The target is an HTH cro/C1-type domain-containing protein from Desulfuromonadales: MTLGKRIRQVRGNRKISAFIEGYGICPNTLMNYEADRRRPDAAFLMRLCEREGVEPNWLLGFKDAGDESVTYKRHVLEMVAAETARRATFQVGPKMGKLLTLAYERAVMTNAGRRQVEEIVRDLLEFLDGCESEELERPESLDDPLSQIAC

The starting design was a 91-residue minibinder: SGLIRRMIRTLLEILEEALEDENATVAEIKKRLNKALLEFMEEAEDRGLTEIEEFEEIQEVMQDLQEAMDAGEDVEAAIERAIRRLRRLLQ

Predicted starting complex, target first:
């Protein structure tokens, strides 16, 4: 899938007029980007990723749909961490890190909502039940992405 | 098709008027061109005409003009080149 086709996919069903308002480009320029007749500059690509929530490595073709995903999903991590904090009774440490990682990866892979996250965390904790865990745990912190204004 | 010829004629009218109007600014010329292009491009997309060779050639002409205007090049010369290329497409 080419860069232009990925940009067209990001626009989806929106009219050109509705889409270009946020990007400061002419309609002809957008059509040439989507048709691979012109190469978008970095400012446009950065703004596209920022506004549309598109992962840059996917957009640029370093990763395709169905490949291993490295997209960070903040809301999924927050759900996993909150549910783990409610249920887990073992000490903070490498086991906690492994649980959070496995639960996050599973939730992303299955496109899980809140109910599915609860099931994933419960099932993983039951799998780990052979561990002696009556201790407290604490949640992890999260970071924000960058922002940009284009001309 | 009839859409493509209307598009070319409309673009030519705008460009020819821009050359004759000593008071036209680059910003005004861009605004008129973008309004016309948007209308034609949305209609062409709705009718499935965006992949025909003539439509693509018009988009190349207009992109080259846009780049020249953005670069601050000789705008009058860029408009004249665009007019010549568009007239060729009508033949």

The binder's second helix lay against target Lys15, Ile16, Ser17, Cys26, Pro27 and Met31, with Arg8 and Arg11 nearby. Its third helix faced a polar stretch of the target made of Asn28, Thr29, Asn32 and the loop residues Arg37 and Arg38. All structures and binding effects here were computed, and none was measured. Each mutant was compared with the baseline, the best design up to that point.

The first mutant, Gln59Asn, shortened a binder side chain that touched and hydrogen-bonded with target Asn28 and Arg37. Predicted affinity hardly moved, and the baseline stayed. Asn59 gave up those contacts for a backbone hydrogen bond to target Asn32, while binder Met62 settled against Asn28, perhaps compensating.

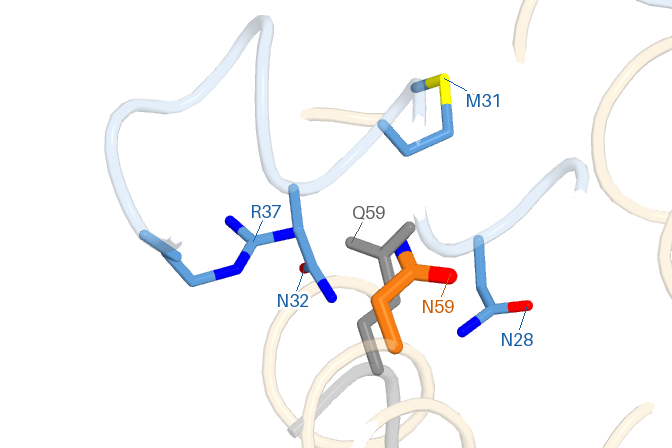
Gln59Asn beside target Asn28, Met31, Asn32 and Arg37, with the old side chain in gray, the new one in orange and target residues in blue. The close-ups each come from a single predicted structure, whose polar contacts are dashed; some don't hold up in repeat predictions, and the text doesn't count them.

Gln59Glu replaced the same amide, between target Asn28 and Arg37, with an acid. It was predicted to weaken binding and was dropped. The complex could not be modelled reliably, so it is only a guess that a charge is harder to accommodate here.

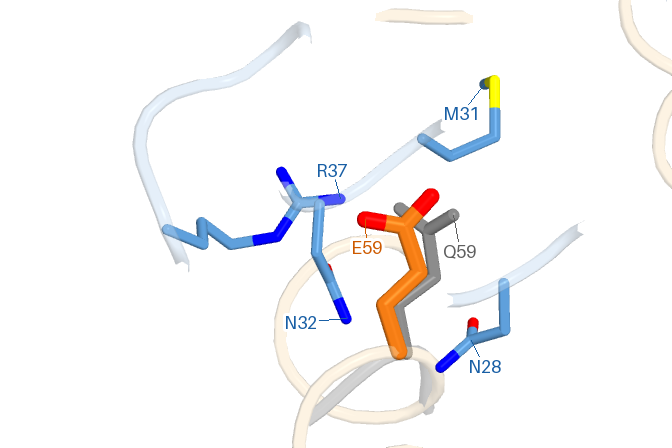
Gln59Glu laid onto the baseline's pose, near target Asn28, Met31, Asn32 and Arg37.

Leu38His and Asp46Glu came together. Binder Leu38 had rested on target Ile16, Ser17 and Pro27, and Asp46 had formed a salt bridge with Lys15. The pair underperformed in silico and was set aside. No trustworthy pose emerged, though histidine may be too polar for that largely greasy patch.

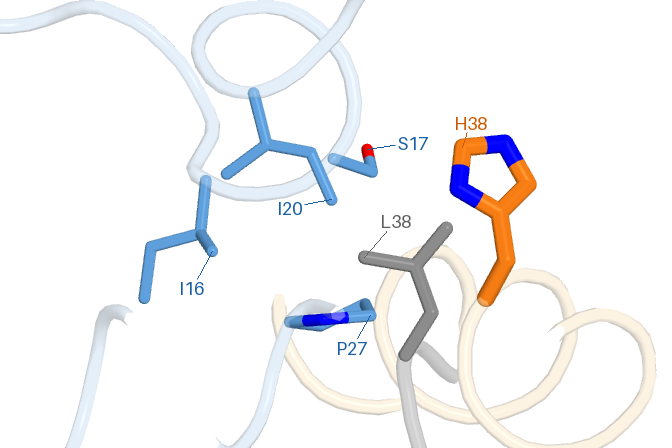
Leu38His with target Ile16, Ser17, Ile20 and Pro27.

Glu42Met, Glu60Arg and Glu67His replaced three binder acids. Glu42 had hydrogen-bonded to target Ser17, while the other two paired with Arg38. The predicted effect was negative, leaving the baseline unchanged. The binding mode was uncertain, but lost hydrogen bonds and an arginine facing target arginines are both plausible costs.

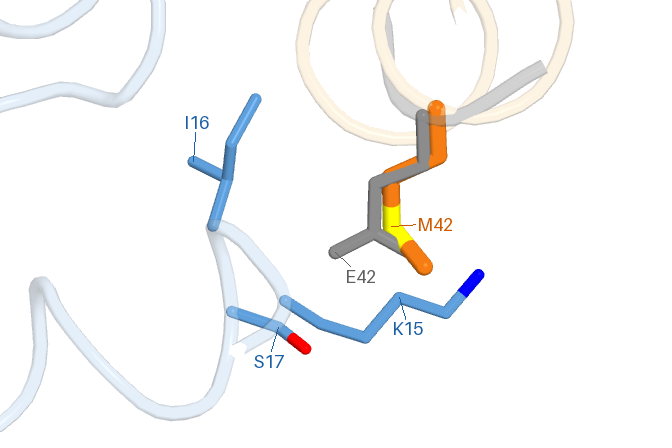
Glu42Met superimposed on the baseline's pose, next to target Lys15, Ile16 and Ser17.

Glu60Leu, on its own, removed the binder's salt bridge from that position to target Arg38. Predicted affinity rose sharply, and this mutant became the baseline. Leu60 lay against target Arg37, and binder Leu37 and Met41 gained contacts with Asn28 and Ile16, respectively. Arginine has a hydrocarbon stem beneath its charged tip, and covering it may be worth more than an exposed ion pair.

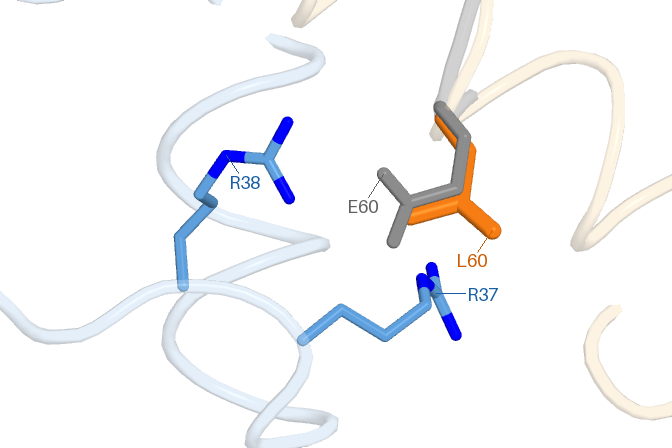
Glu60Leu alongside target Arg37 and Arg38.

The next mutant combined Leu37Met, Glu42Asp and Gln59Asn. Binder Leu37 had touched target Asn28, Glu42 had engaged Lys15 and Ser17, and Gln59 now contacted Asn32 and Arg37. The trio was predicted to strengthen binding, and all three were carried forward. Met37 stayed on Asn28, Asp42 added a hydrogen bond to the Ile16 backbone, and Asn59 hydrogen-bonded to Asn28 and touched Met31. The shorter polar side chains may have fitted more snugly, but no single substitution can take the credit.

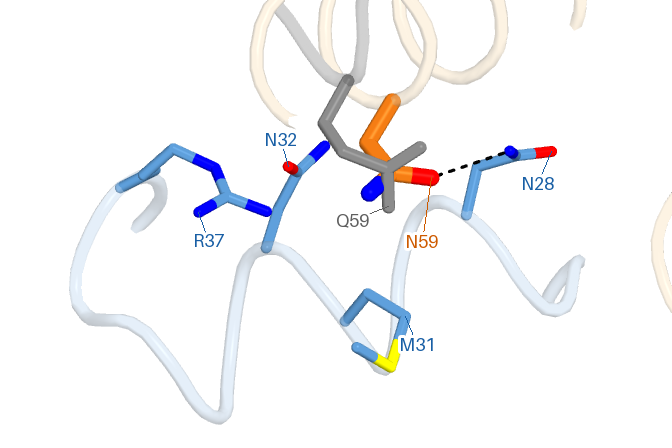
Gln59Asn among target Asn28, Met31, Asn32 and Arg37.

Met37Leu and Leu60Glu restored two original binder residues, where methionine had touched target Asn28 and leucine had covered Arg37 and Arg38. The reversal was expected to hurt and was not kept. Leu37 reached Pro27 as well as Asn28, and Glu60 formed salt bridges with both arginines. That these did not rescue the mutant fits the earlier preference for leucine at position 60, although position 37 may have contributed.

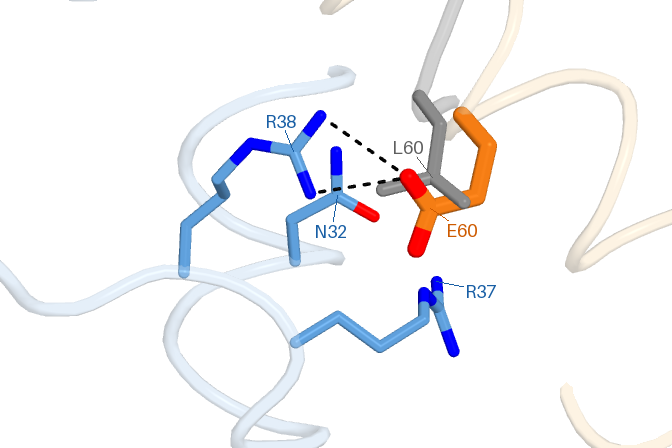
Leu60Glu near target Asn32, Arg37 and Arg38.

Met41Gln, Glu56Leu and Leu60Met followed. Binder Met41 had sat among target Ile16, Pro27, Asn28 and Met31, Glu56 had paired with Arg37, and Leu60 had leaned on Arg37 and Arg38. Predicted affinity fell, so the baseline held. Met60 kept leucine's contacts, but Gln41 lost Asn28, Leu56 could not form a salt bridge, and binder Asp42 lost its hydrogen bonds to the target backbone. An amide in the mostly nonpolar hollow around position 41 is one suspect.

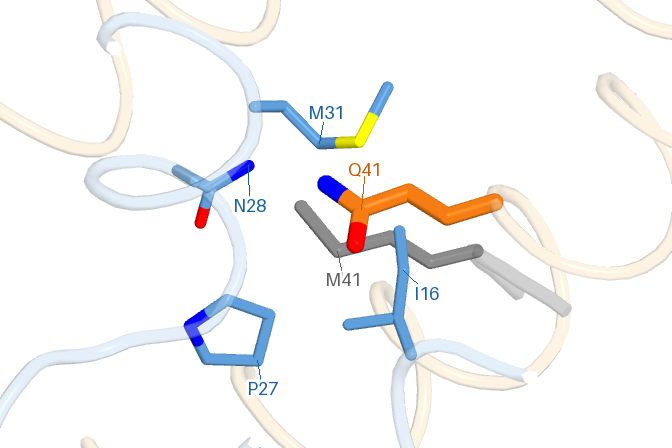
Met41Gln amid target Ile16, Pro27, Asn28 and Met31.

Another mutant carried Asp42His, Ile58Gln and Asn59Glu. Binder Asp42 had hydrogen-bonded to target Ile16 and Ser17, Ile58 had only grazed Asn28, and Asn59 had engaged Asn28, Met31 and Asn32. The predicted effect was strongly negative, and it was discarded. Without a dependable structure the cause is unclear, although Glu59 had also fared poorly alone.

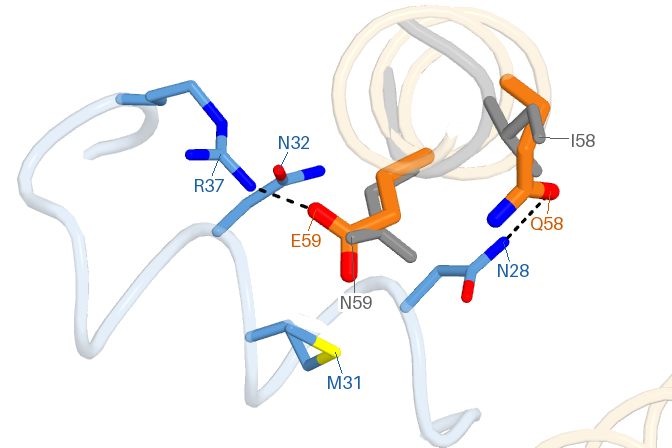
Asn59Glu and Ile58Gln with target Asn28, Met31, Asn32 and Arg37.

Asn34Tyr and Met41Tyr placed aromatic rings on the binder's second helix. Asn34 had touched only target Pro27, while Met41 occupied the hollow between Ile16 and Met31. This mutant outperformed in silico and became the baseline. Tyr34 spread across Ile20, Cys26 and Pro27, and Tyr41 kept all of methionine's partners. The rings probably buried more nonpolar surface, though their separate shares are unknown.

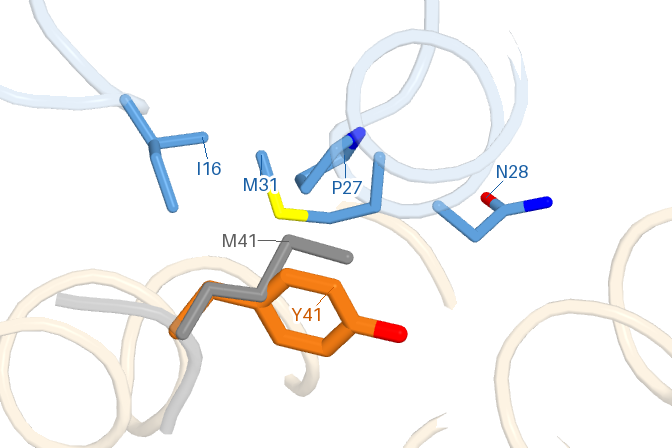
Met41Tyr against target Ile16, Pro27, Asn28 and Met31.

Asp42Glu lengthened the binder acid that touched target Lys15 and hydrogen-bonded to Ser17 and the backbone of Ile16 and Ser17. It was predicted to weaken binding greatly and was rejected. Glu42 merely rested on Ser17 without those hydrogen bonds, and binder Glu45 lost its salt bridge to target Arg8. Glutamate had bonded to Ser17 in the starting design, so its extra methylene seems to have been a poor fit for this remodelled interface in particular.

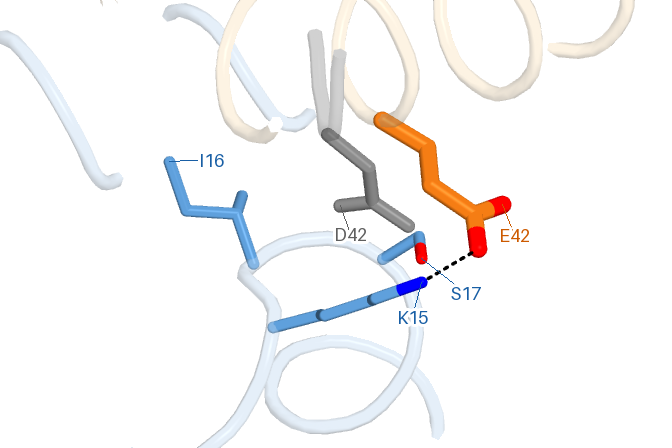
Asp42Glu beside target Lys15, Ile16 and Ser17.

Gln63Met exchanged a binder amide that hydrogen-bonded to target Asn28, Thr29 and Asn32 for a nonpolar chain of similar size. The swap was expected to hurt, and glutamine stayed. Met63 touched only Arg38, and binder Asp64 lost its salt bridge to that residue. Methionine presumably left the target's polar groups unsatisfied.

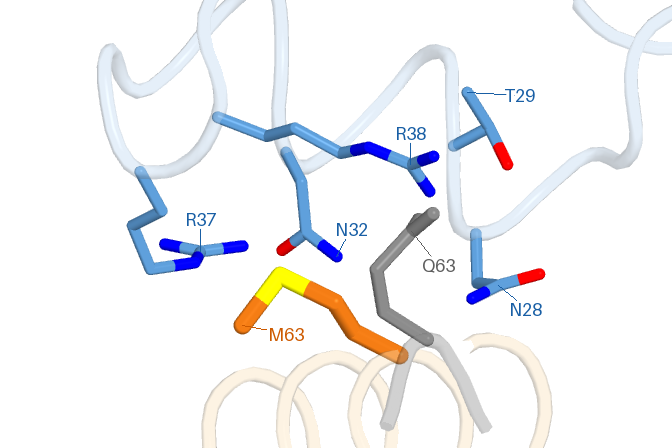
Gln63Met facing target Asn28, Thr29, Asn32, Arg37 and Arg38.

Glu56Gln, Asn59Trp and Asp64Val altered the binder's third helix. The acids had paired with target Arg37 and Arg38, respectively, and Asn59 had nestled against Asn28, Met31 and Asn32. Predicted affinity dropped steeply, and the baseline remained. No convincing pose was found, but tryptophan may have crowded the site just as the ion pairs were removed.

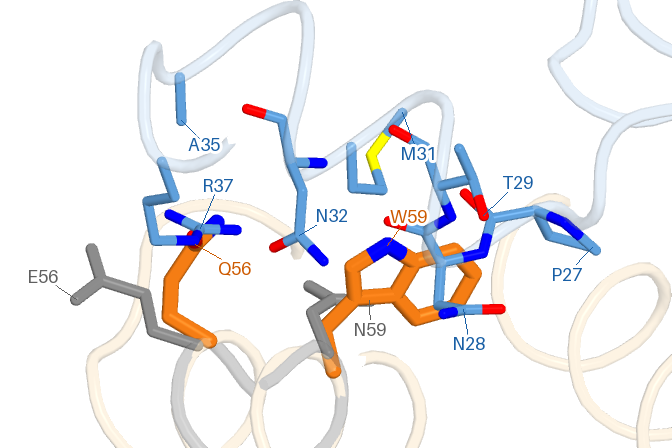
Asn59Trp and Glu56Gln overlaid on the baseline's pose, with target residues including Asn28, Met31, Asn32 and Arg37.

Tyr41Phe took the hydroxyl off the binder ring that contacted target Ile16, Pro27, Asn28 and Met31. The predicted effect was neutral, and tyrosine was retained. Phe41 lost only the Ile16 contact, suggesting that the hydroxyl adds little.

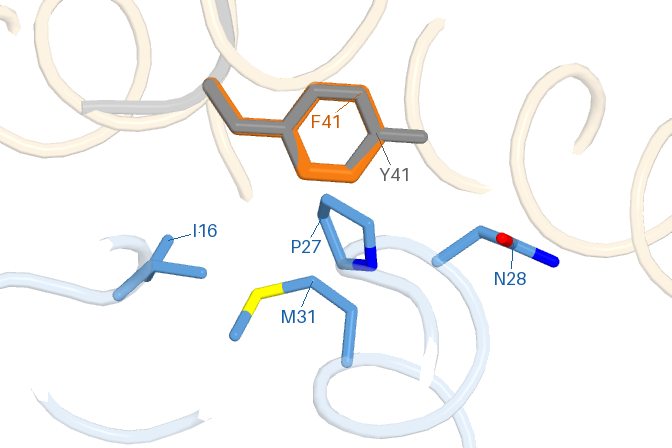
Tyr41Phe surrounded by target Ile16, Pro27, Asn28 and Met31.

Tyr34Glu and Glu67Phe replaced the binder ring on target Ile20, Cys26 and Pro27 and an acid that paired with Arg38. The mutant underperformed in silico and was not adopted. Glu34 reached only Cys26, Phe67 lay on Arg38 with no salt bridge, and binder Gln63 lost its hydrogen bonds to Asn28 and Thr29. Uncovering the nonpolar patch was a likely cost, though either substitution could be responsible.

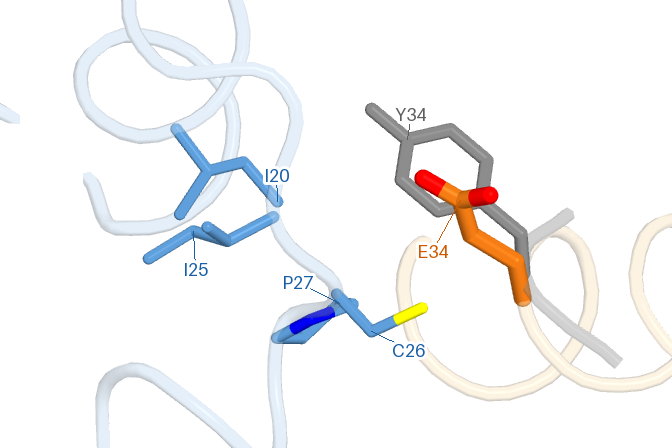
Tyr34Glu near target Ile20, Ile25, Cys26 and Pro27.

The best design overall carried Asn34Tyr, Leu37Met, Met41Tyr, Glu42Asp, Gln59Asn and Glu60Leu. It had a confidently modelled interface and was predicted to bind far better than the starting design.

Its sequence was: SGLIRRMIRTLLEILEEALEDENATVAEIKKRLYKAMLEFYDEAEDRGLTEIEEFEEINLVMQDLQEAMDAGEDVEAAIERAIRRLRRLLQ

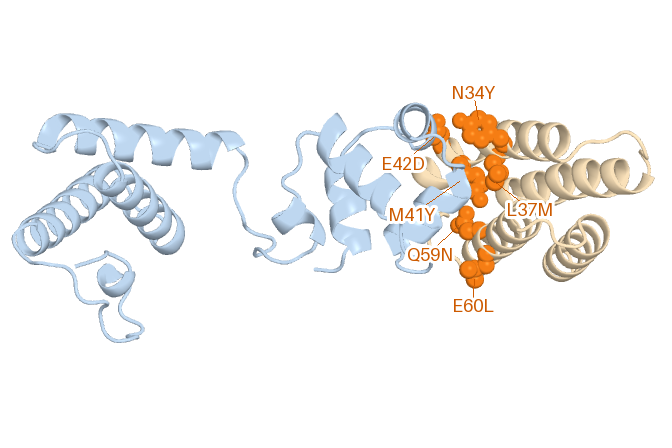
The final complex, with the target in pale blue, the binder in pale orange and side chains that differ from the start as orange spheres.

For this target, the predictions favor nonpolar cover combined with precisely placed polar groups. Aromatic rings at binder positions 34 and 41, supported as a pair, suit the surface formed by target Ile16, Ile20, Cys26, Pro27 and Met31, and either tyrosine or phenylalanine serves at 41. Position 60 prefers leucine against target Arg37, even though glutamate can form salt bridges there. The clearest polar preferences are a short aspartate at 42 for the target's Ile16–Ser17 backbone and glutamine at 63 for Asn28, Thr29 and Asn32. Position 59 accepts either amide.

The predictions argue against lengthening Asp42, making position 63 nonpolar, or placing glutamate at 59 or 60. More tentatively, since these changes came only in combination, they discourage a bulky ring at 59, polar replacements at 34, 38 and 41, and stripping away the binder acids at 56, 64 and 67 that meet target Arg37 and Arg38.